The target is a MaoC-like domain-containing protein.

Target sequence: MEKISFESVKTGTQLEPVVRKVDQETFWKYAVASFDYNPVHNDPEWVKTAMPFKIPETVGHGMMTMSFMASVVTNWAVPGMLHVRKITSKFTKPVEQQWTITCTGVITEKHYIMKGKNFVVVEVKAENQNKELVGLSEVEVLFPE

Starting binder: RKKFLVQFKGPGLTPEIAKRIKRSLVPSILRLLGVKPELDDIIFLPESVEDPDDESFTIEELD

This is the structural model for those sequences.
Amino acid sequence: MEKISFESVKTGTQLEPVVRKVDQETFWKYAVASFDYNPVHNDPEWVKTAMPFKIPETVGHGMMTMSFMASVVTNWAVPGMLHVRKITSKFTKPVEQQWTITCTGVITEKHYIMKGKNFVVVEVKAENQNKELVGLSEVEVLFPE
Amino acid sequence: RKKFLVQFKGPGLTPEIAKRIKRSLVPSILRLLGVKPELDDIIFLPESVEDPDDESFTIEELD
């Protein structure tokens, strides 16, 4: 893969979107991979009565949604030999079963510091099929050379 | 050696769940970012929240 130079990157650039459909099997697969078996994500029968988020069905892991958002940046940054140094994510709506989550990212800031310290900021949104916001991320991508 | 500060505010974070998140999920996210840290390189600060709108996650590489 070709290294992406700091000079070639422009604010306003949109990165390739990431689209994910989720269901209870997706939530269970994430639990197995993460060892996070919290019943809010993994136990539909318990959730129907307990309703810890006032939703009668299981909801997705926040960190699952974060990994969807991070993929927008890493799909571009990792092949370009760039380094993600910071992610800050907020989750604004629980992700429900059968939703389709679309993550879109835009380079919003470009910071010249010095060789090896230059970085850009990417803002990523995750939205469901009704265009409701489910998550926001701010990602710093370092140019290590 | 790079260290990572990871802050997670999430629902129902018992000490056992938080420990498992640090041991498995946080490293998996860091590998998605292109790094392979040792557990000693991760400073994990979990916080349990009631409102799902307060859930948040931050990874920051320290100097």

Every structure and binding effect here comes from a prediction model, so treat them as plausible estimates rather than measurements.

## Candidate 1: Glu55 to Leu

The binder's Glu55 sits in a loop, hydrogen-bonding to the backbone of target Gly62. It also rests against target Phe91, and their backbones share a hydrogen bond. With Leu, computed binding goes down. The model cannot place this candidate reliably, so there are no new contacts to explain the drop.

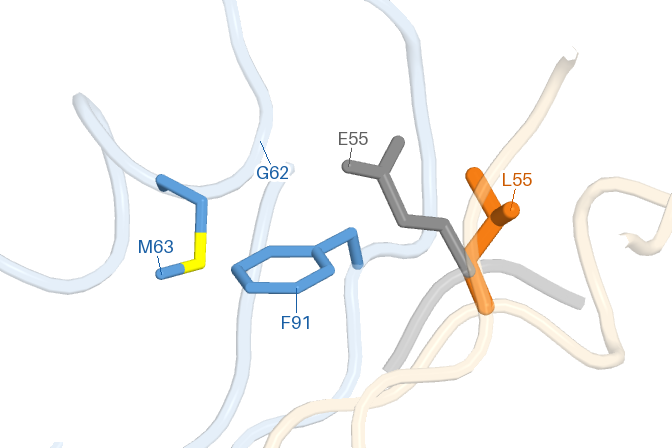
Binder Glu55 to Leu, with the old side chain gray, the new one orange, and target Gly62, Met63 and Phe91 blue. Throughout, dashed lines are the polar contacts of just the one model drawn; only those that persist from model to model count as bonds in the text.

## Candidate 2: Asp53 to Leu

In the same loop, Asp53 only grazes target Phe91, Thr92 and Lys93. Swapping in Leu leaves predicted binding about level. Leu settles against target Thr92, while contacts with target Asn38 and Lys90 disappear elsewhere. The starting design remains the incumbent.

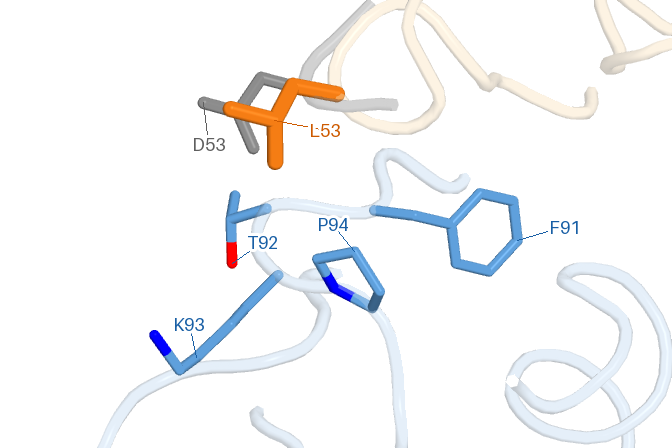
Binder Asp53 to Leu beside target Phe91, Thr92, Lys93 and Pro94.

## Candidate 3: Phe57 to Val

Phe57, on the binder's third strand, lies against target Met63, Met66 and Phe91 and pairs its backbone with target Ser89. Predicted affinity rises sharply with Val, and this becomes the incumbent.

Val keeps all of those partners except Met63. Nearby, binder Thr58 gains a hydrogen bond to target Thr88 and binder Ile59 reaches target Met66, although contacts with target Asn38 and Met63 are lost elsewhere. A smaller, strand-friendly side chain probably lets the two strands sit together better than the bulky ring does.

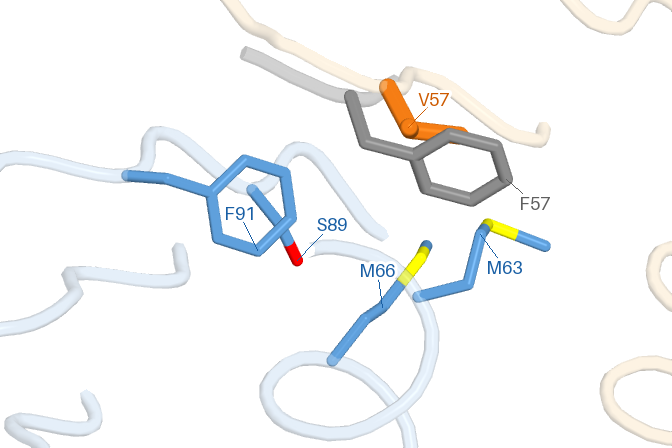
Binder Phe57 to Val among target Met63, Met66, Ser89 and Phe91.

## Candidate 4: Asp53 to Thr

In the incumbent, Asp53 still just brushes target Phe91 and Thr92. Thr makes no real difference to the prediction and is not kept. Like Leu, it touches target Thr92, a contact that seems to be worth little.

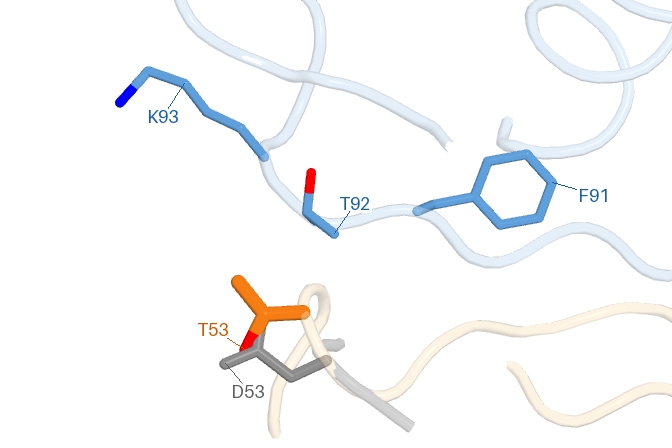
Binder Asp53 to Thr near target Phe91, Thr92 and Lys93.

## Candidate 5: Leu32 to Met

Leu32, on the binder's first helix, contacts target Ser67. The Met version comes out behind in the prediction. It keeps Ser67 and extends to target Ala70 and Ser71, so wider reach is not enough. The cost of ordering a long, flexible side chain may outweigh the added contact.

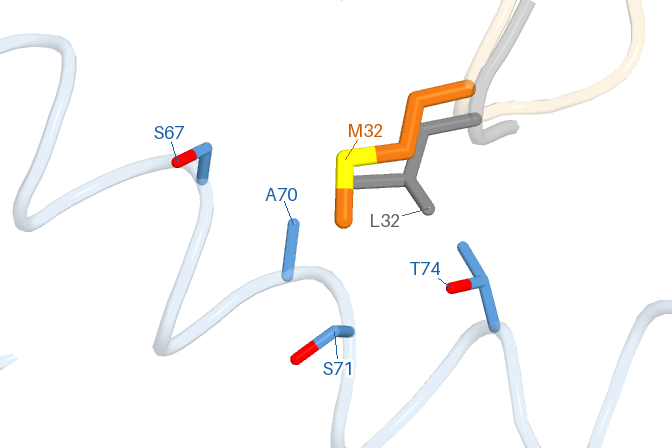
Binder Leu32 to Met alongside target Ser67, Ala70, Ser71 and Thr74.

## Candidate 6: Leu25 to Arg

On the same helix, Leu25 nestles against target Tyr30, Ser34 and Met63. Predicted binding is weaker with Arg. It keeps Met63 and forms a salt bridge with target Asp36, but leaves Tyr30 and Ser34, and binder Glu55 loses its backbone bond to target Phe91. That disturbance may cost more than the charge pair returns.

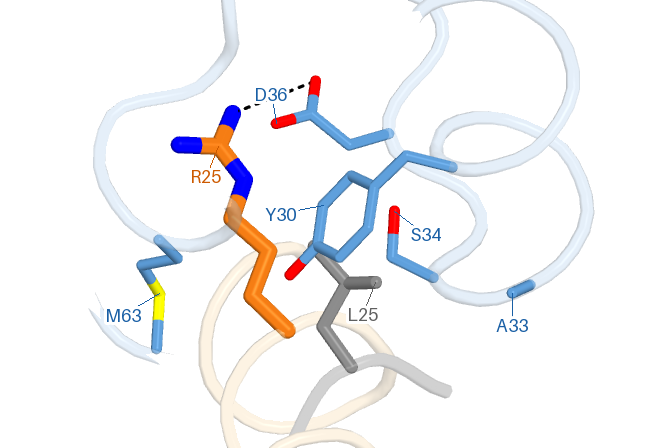
Binder Leu25 to Arg with target Tyr30, Ser34, Asp36 and Met63.

## Candidate 7: Leu25 to Glu

This swap puts the opposite charge where Leu25 meets target Tyr30, Ser34 and Met63. Computed binding holds roughly steady, and the incumbent stays. Glu touches target Met63 and Asp36, bringing two negative charges close together. Since Arg fares worse despite its salt bridge, simple charge matching does not explain this position.

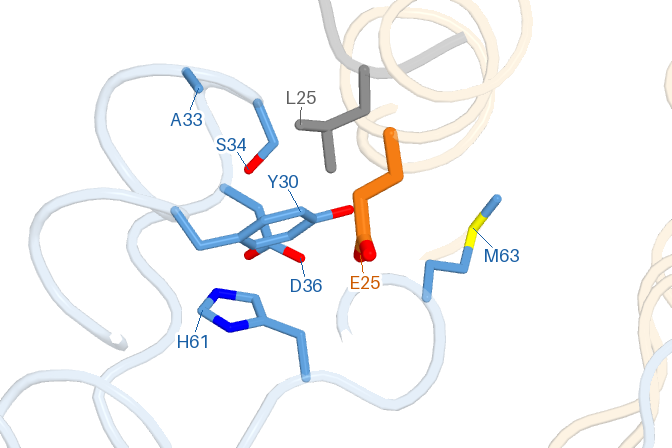
Binder Leu25 to Glu with target Tyr30, Ser34, Asp36 and Met63.

## Candidate 8: Val57 to Glu

The binder's Val57 contacts target Met66 and Phe91 and is backbone-bonded to target Ser89. With Glu, predicted affinity falls steeply. All those contacts survive, and target Met63 is added. The likely trouble is that a carboxylate must shed water to sit among nonpolar side chains.

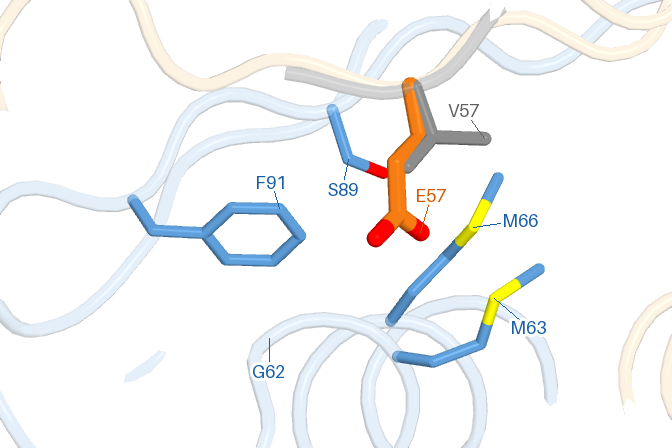
Binder Val57 to Glu among target Met63, Met66, Ser89 and Phe91.

## Candidate 9: Glu55 to Ile

The incumbent's Glu55 leans on target Phe91 and bonds to its backbone. Ile comes out about even in the prediction and is not carried forward. It only skims target Ser89, Lys90 and Phe91, and binder Ser56 loses contact with Lys90. The contacts do not explain why Ile is tolerated when Leu is not, though the Leu candidate still has Phe57.

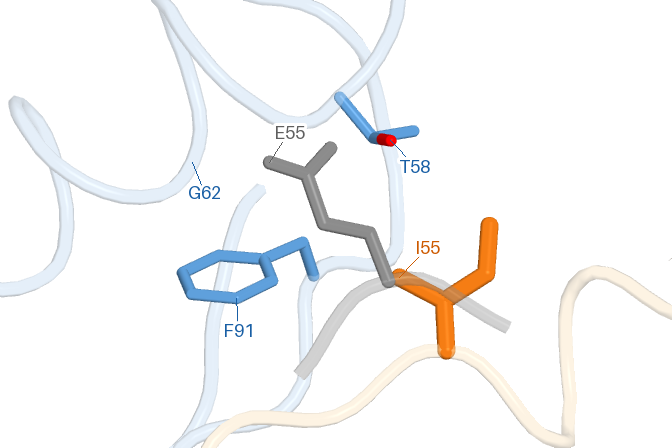
Binder Glu55 to Ile near target Thr58, Gly62 and Phe91.

## Candidate 10: Leu32 to Thr

Binder Leu32, resting on target Ser67, becomes the smaller, more polar Thr. Predicted binding is essentially unchanged, so Leu stays. The binder shifts, and Thr meets target Ile87. Binder Pro27 picks up target Ser34 and Phe35, while binder Leu25 leaves target Tyr30, Ser34 and Met63. These gains and losses may cancel.

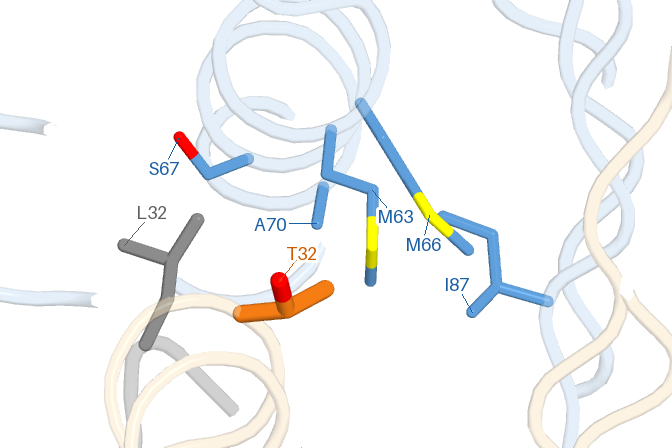
Binder Leu32 to Thr, with the old binder overlaid on the new pose, near target Met66, Ser67, Ala70 and Ile87.

## Candidate 11: Leu33 to Phe

Leu33, on the incumbent's first helix, touches target Val84. Computed binding goes up with Phe, which joins Val57 in the new incumbent.

The ring lies along the target strand at Val84, Arg85, Lys86 and Ile87. The binder repositions, bringing its Ile59 against target Ile87 while giving up helix contacts with target Tyr30, Ser34 and Ser67. Broader coverage of the strand probably more than repays those losses.

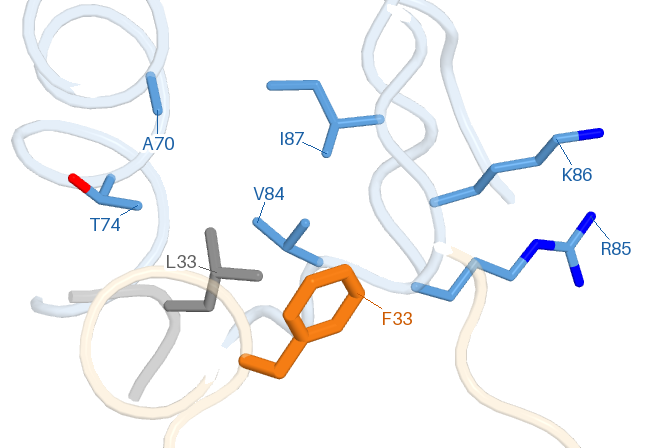
Binder Leu33 to Phe beside target Val84, Arg85, Lys86 and Ile87.

## Candidate 12: Leu32 to Ile

In this new pose, binder Leu32 sits against target Ala70. Ile comes out ahead in the prediction and is carried forward. It holds Ala70 and adds target Met66, although binder Val57 loses a contact with target Met63. Ile branches closer to the backbone, which may fit this nonpolar patch more snugly.

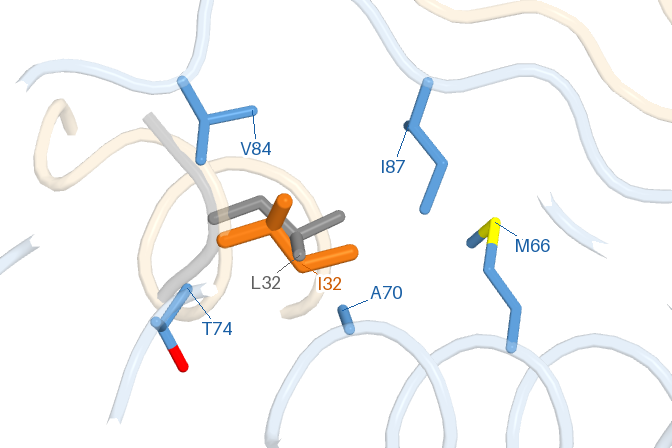
Binder Leu32 to Ile facing target Met66, Ala70 and Ile87.

## Candidate 13: Ile32 to Gln

Gln replaces binder Ile32 where it meets target Met66 and Ala70. Predicted affinity falls. Gln keeps Ala70 but trades Met66 for target Ile87, against which binder Ile59 no longer packs. Binder Phe8 and Val57 gain contact with target Met63. A flexible, polar amide is probably a poorer match for this patch than a compact hydrocarbon.

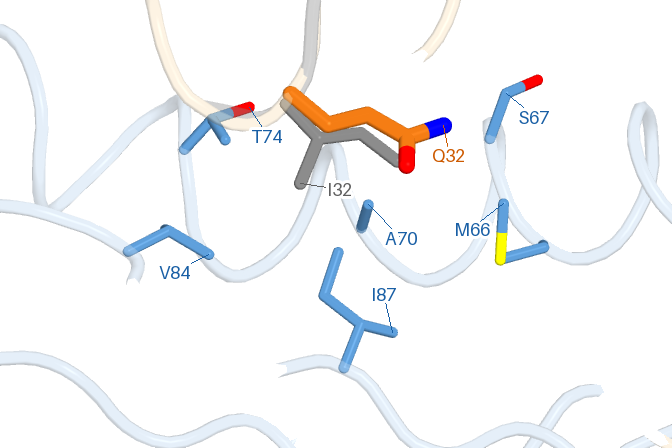
Binder Ile32 to Gln facing target Met66, Ala70 and Ile87.

## Candidate 14: Ser28 to Leu

Ser28, on the binder's first helix, makes only glancing contact with target Tyr30 and Met63. Computed binding hardly moves with Leu, and the incumbent stands. Leu reaches target Met63 and Ser67, and binder Phe8 also meets Met63, but binder Ile32 exchanges target Met66 for Ile87. The packing seems to be rearranged without net benefit.

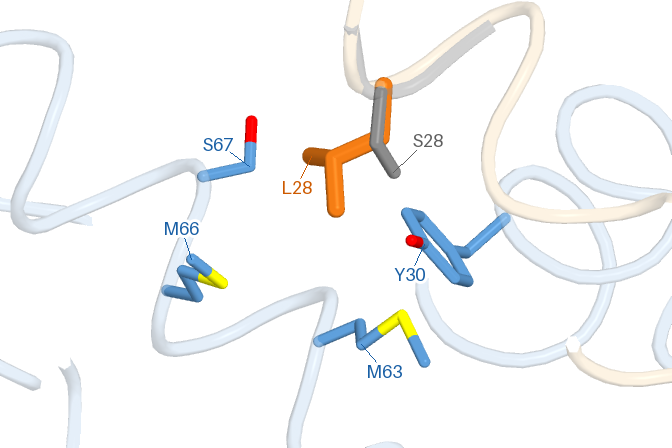
Binder Ser28 to Leu near target Tyr30, Met63, Met66 and Ser67.

## Candidate 15: Val57 to Ala

This swap trims binder Val57, which touches target Met66 and Phe91 and pairs with target Ser89. The prediction is roughly a tie, so Val stays. Ala loses Met66 but keeps Phe91 and the backbone bond, suggesting that Val's advantage over Phe comes mostly from removing bulk.

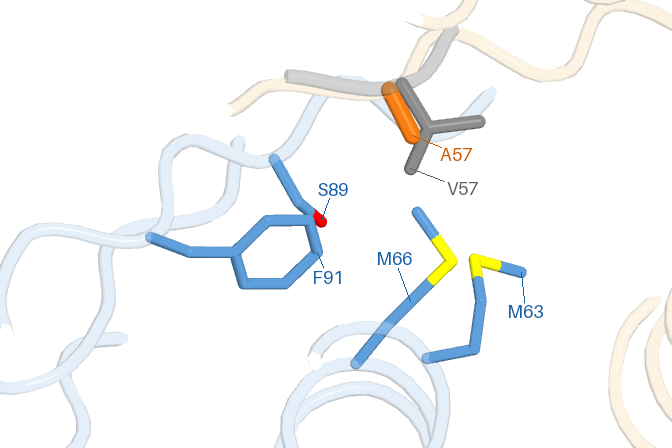
Binder Val57 to Ala among target Met63, Met66, Ser89 and Phe91.

## Candidate 16: Val57 to Asp

Asp takes the place of binder Val57 next to target Met66, Ser89 and Phe91. Predicted binding is far weaker. Asp retains the Ser89 bond and Phe91 contact, but both it and binder Ile59 lose Met66, and binder Glu55 comes away from Phe91. Since Ala is tolerated and Glu is not, charge in a nonpolar site is the likely cause.

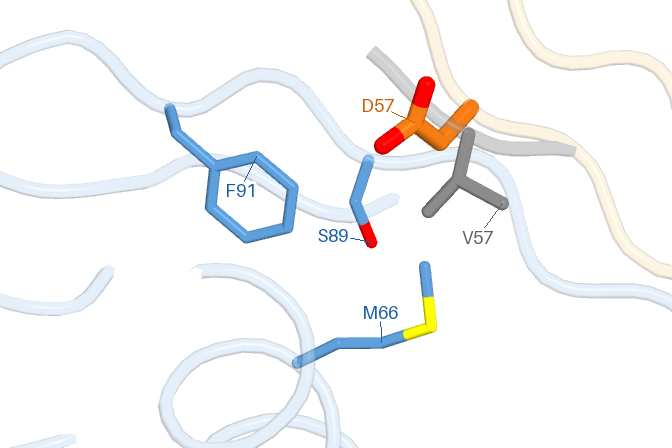
Binder Val57 to Asp beside target Met66, Ser89 and Phe91.

## Candidate 17: Ile21 to Val

Ile21, on the incumbent's first helix, has no consistent contact with the target. With Val, predicted affinity stays about the same, and the swap is not kept. Val finds no steady partner either, which is presumably why it matters so little.

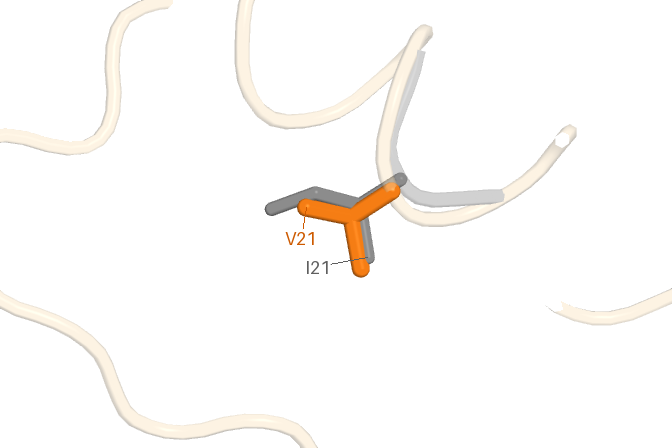
Binder Ile21 to Val, with no target residue close enough to draw.

## What this target wants

The best design overall is candidate 12, which combines Phe57 to Val, Leu33 to Phe and Leu32 to Ile. Its predicted binding is far stronger than the starting design's, and its interface is modelled with confidence.

Final binder: RKKFLVQFKGPGLTPEIAKRIKRSLVPSILRIFGVKPELDDIIFLPESVEDPDDESVTIEELD

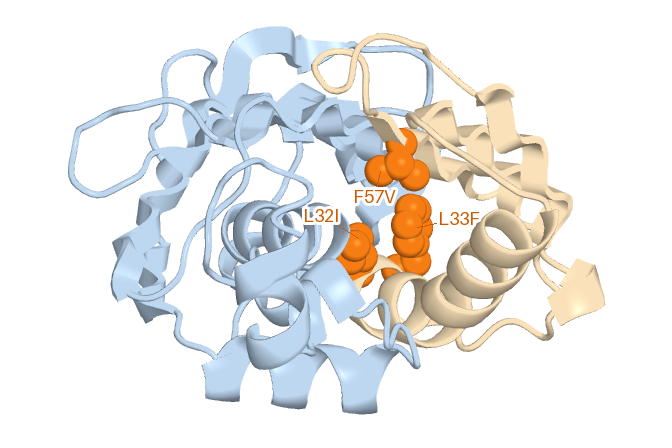
The final complex, with the target pale blue, the binder pale orange and the side chains changed from the start as orange spheres.

The predictions favor a binder that pairs along the target's strand. Binder Glu55, Val57, Ile59 and Glu61 make backbone hydrogen bonds to target Phe91, Ser89, Ile87 and Arg85, respectively, and binder Thr58 adds a hydrogen bond to target Thr88. Position 57 does best with something small and nonpolar, either Val or Ala. Avoid bulky Phe or acidic Asp and Glu there.

On the binder's helix, the predictions favor an aromatic Phe at 33, covering target Val84 through Ile87, and a compact, branched Ile at 32, against target Met66 and Ala70. Flexible Met and Gln at 32 come out behind, as do Arg at 25, where Leu contacts target Met63, and Leu at loop position 55. The swaps tried at binder positions 21, 28 and 53 bring no predicted gain, even where they add contact.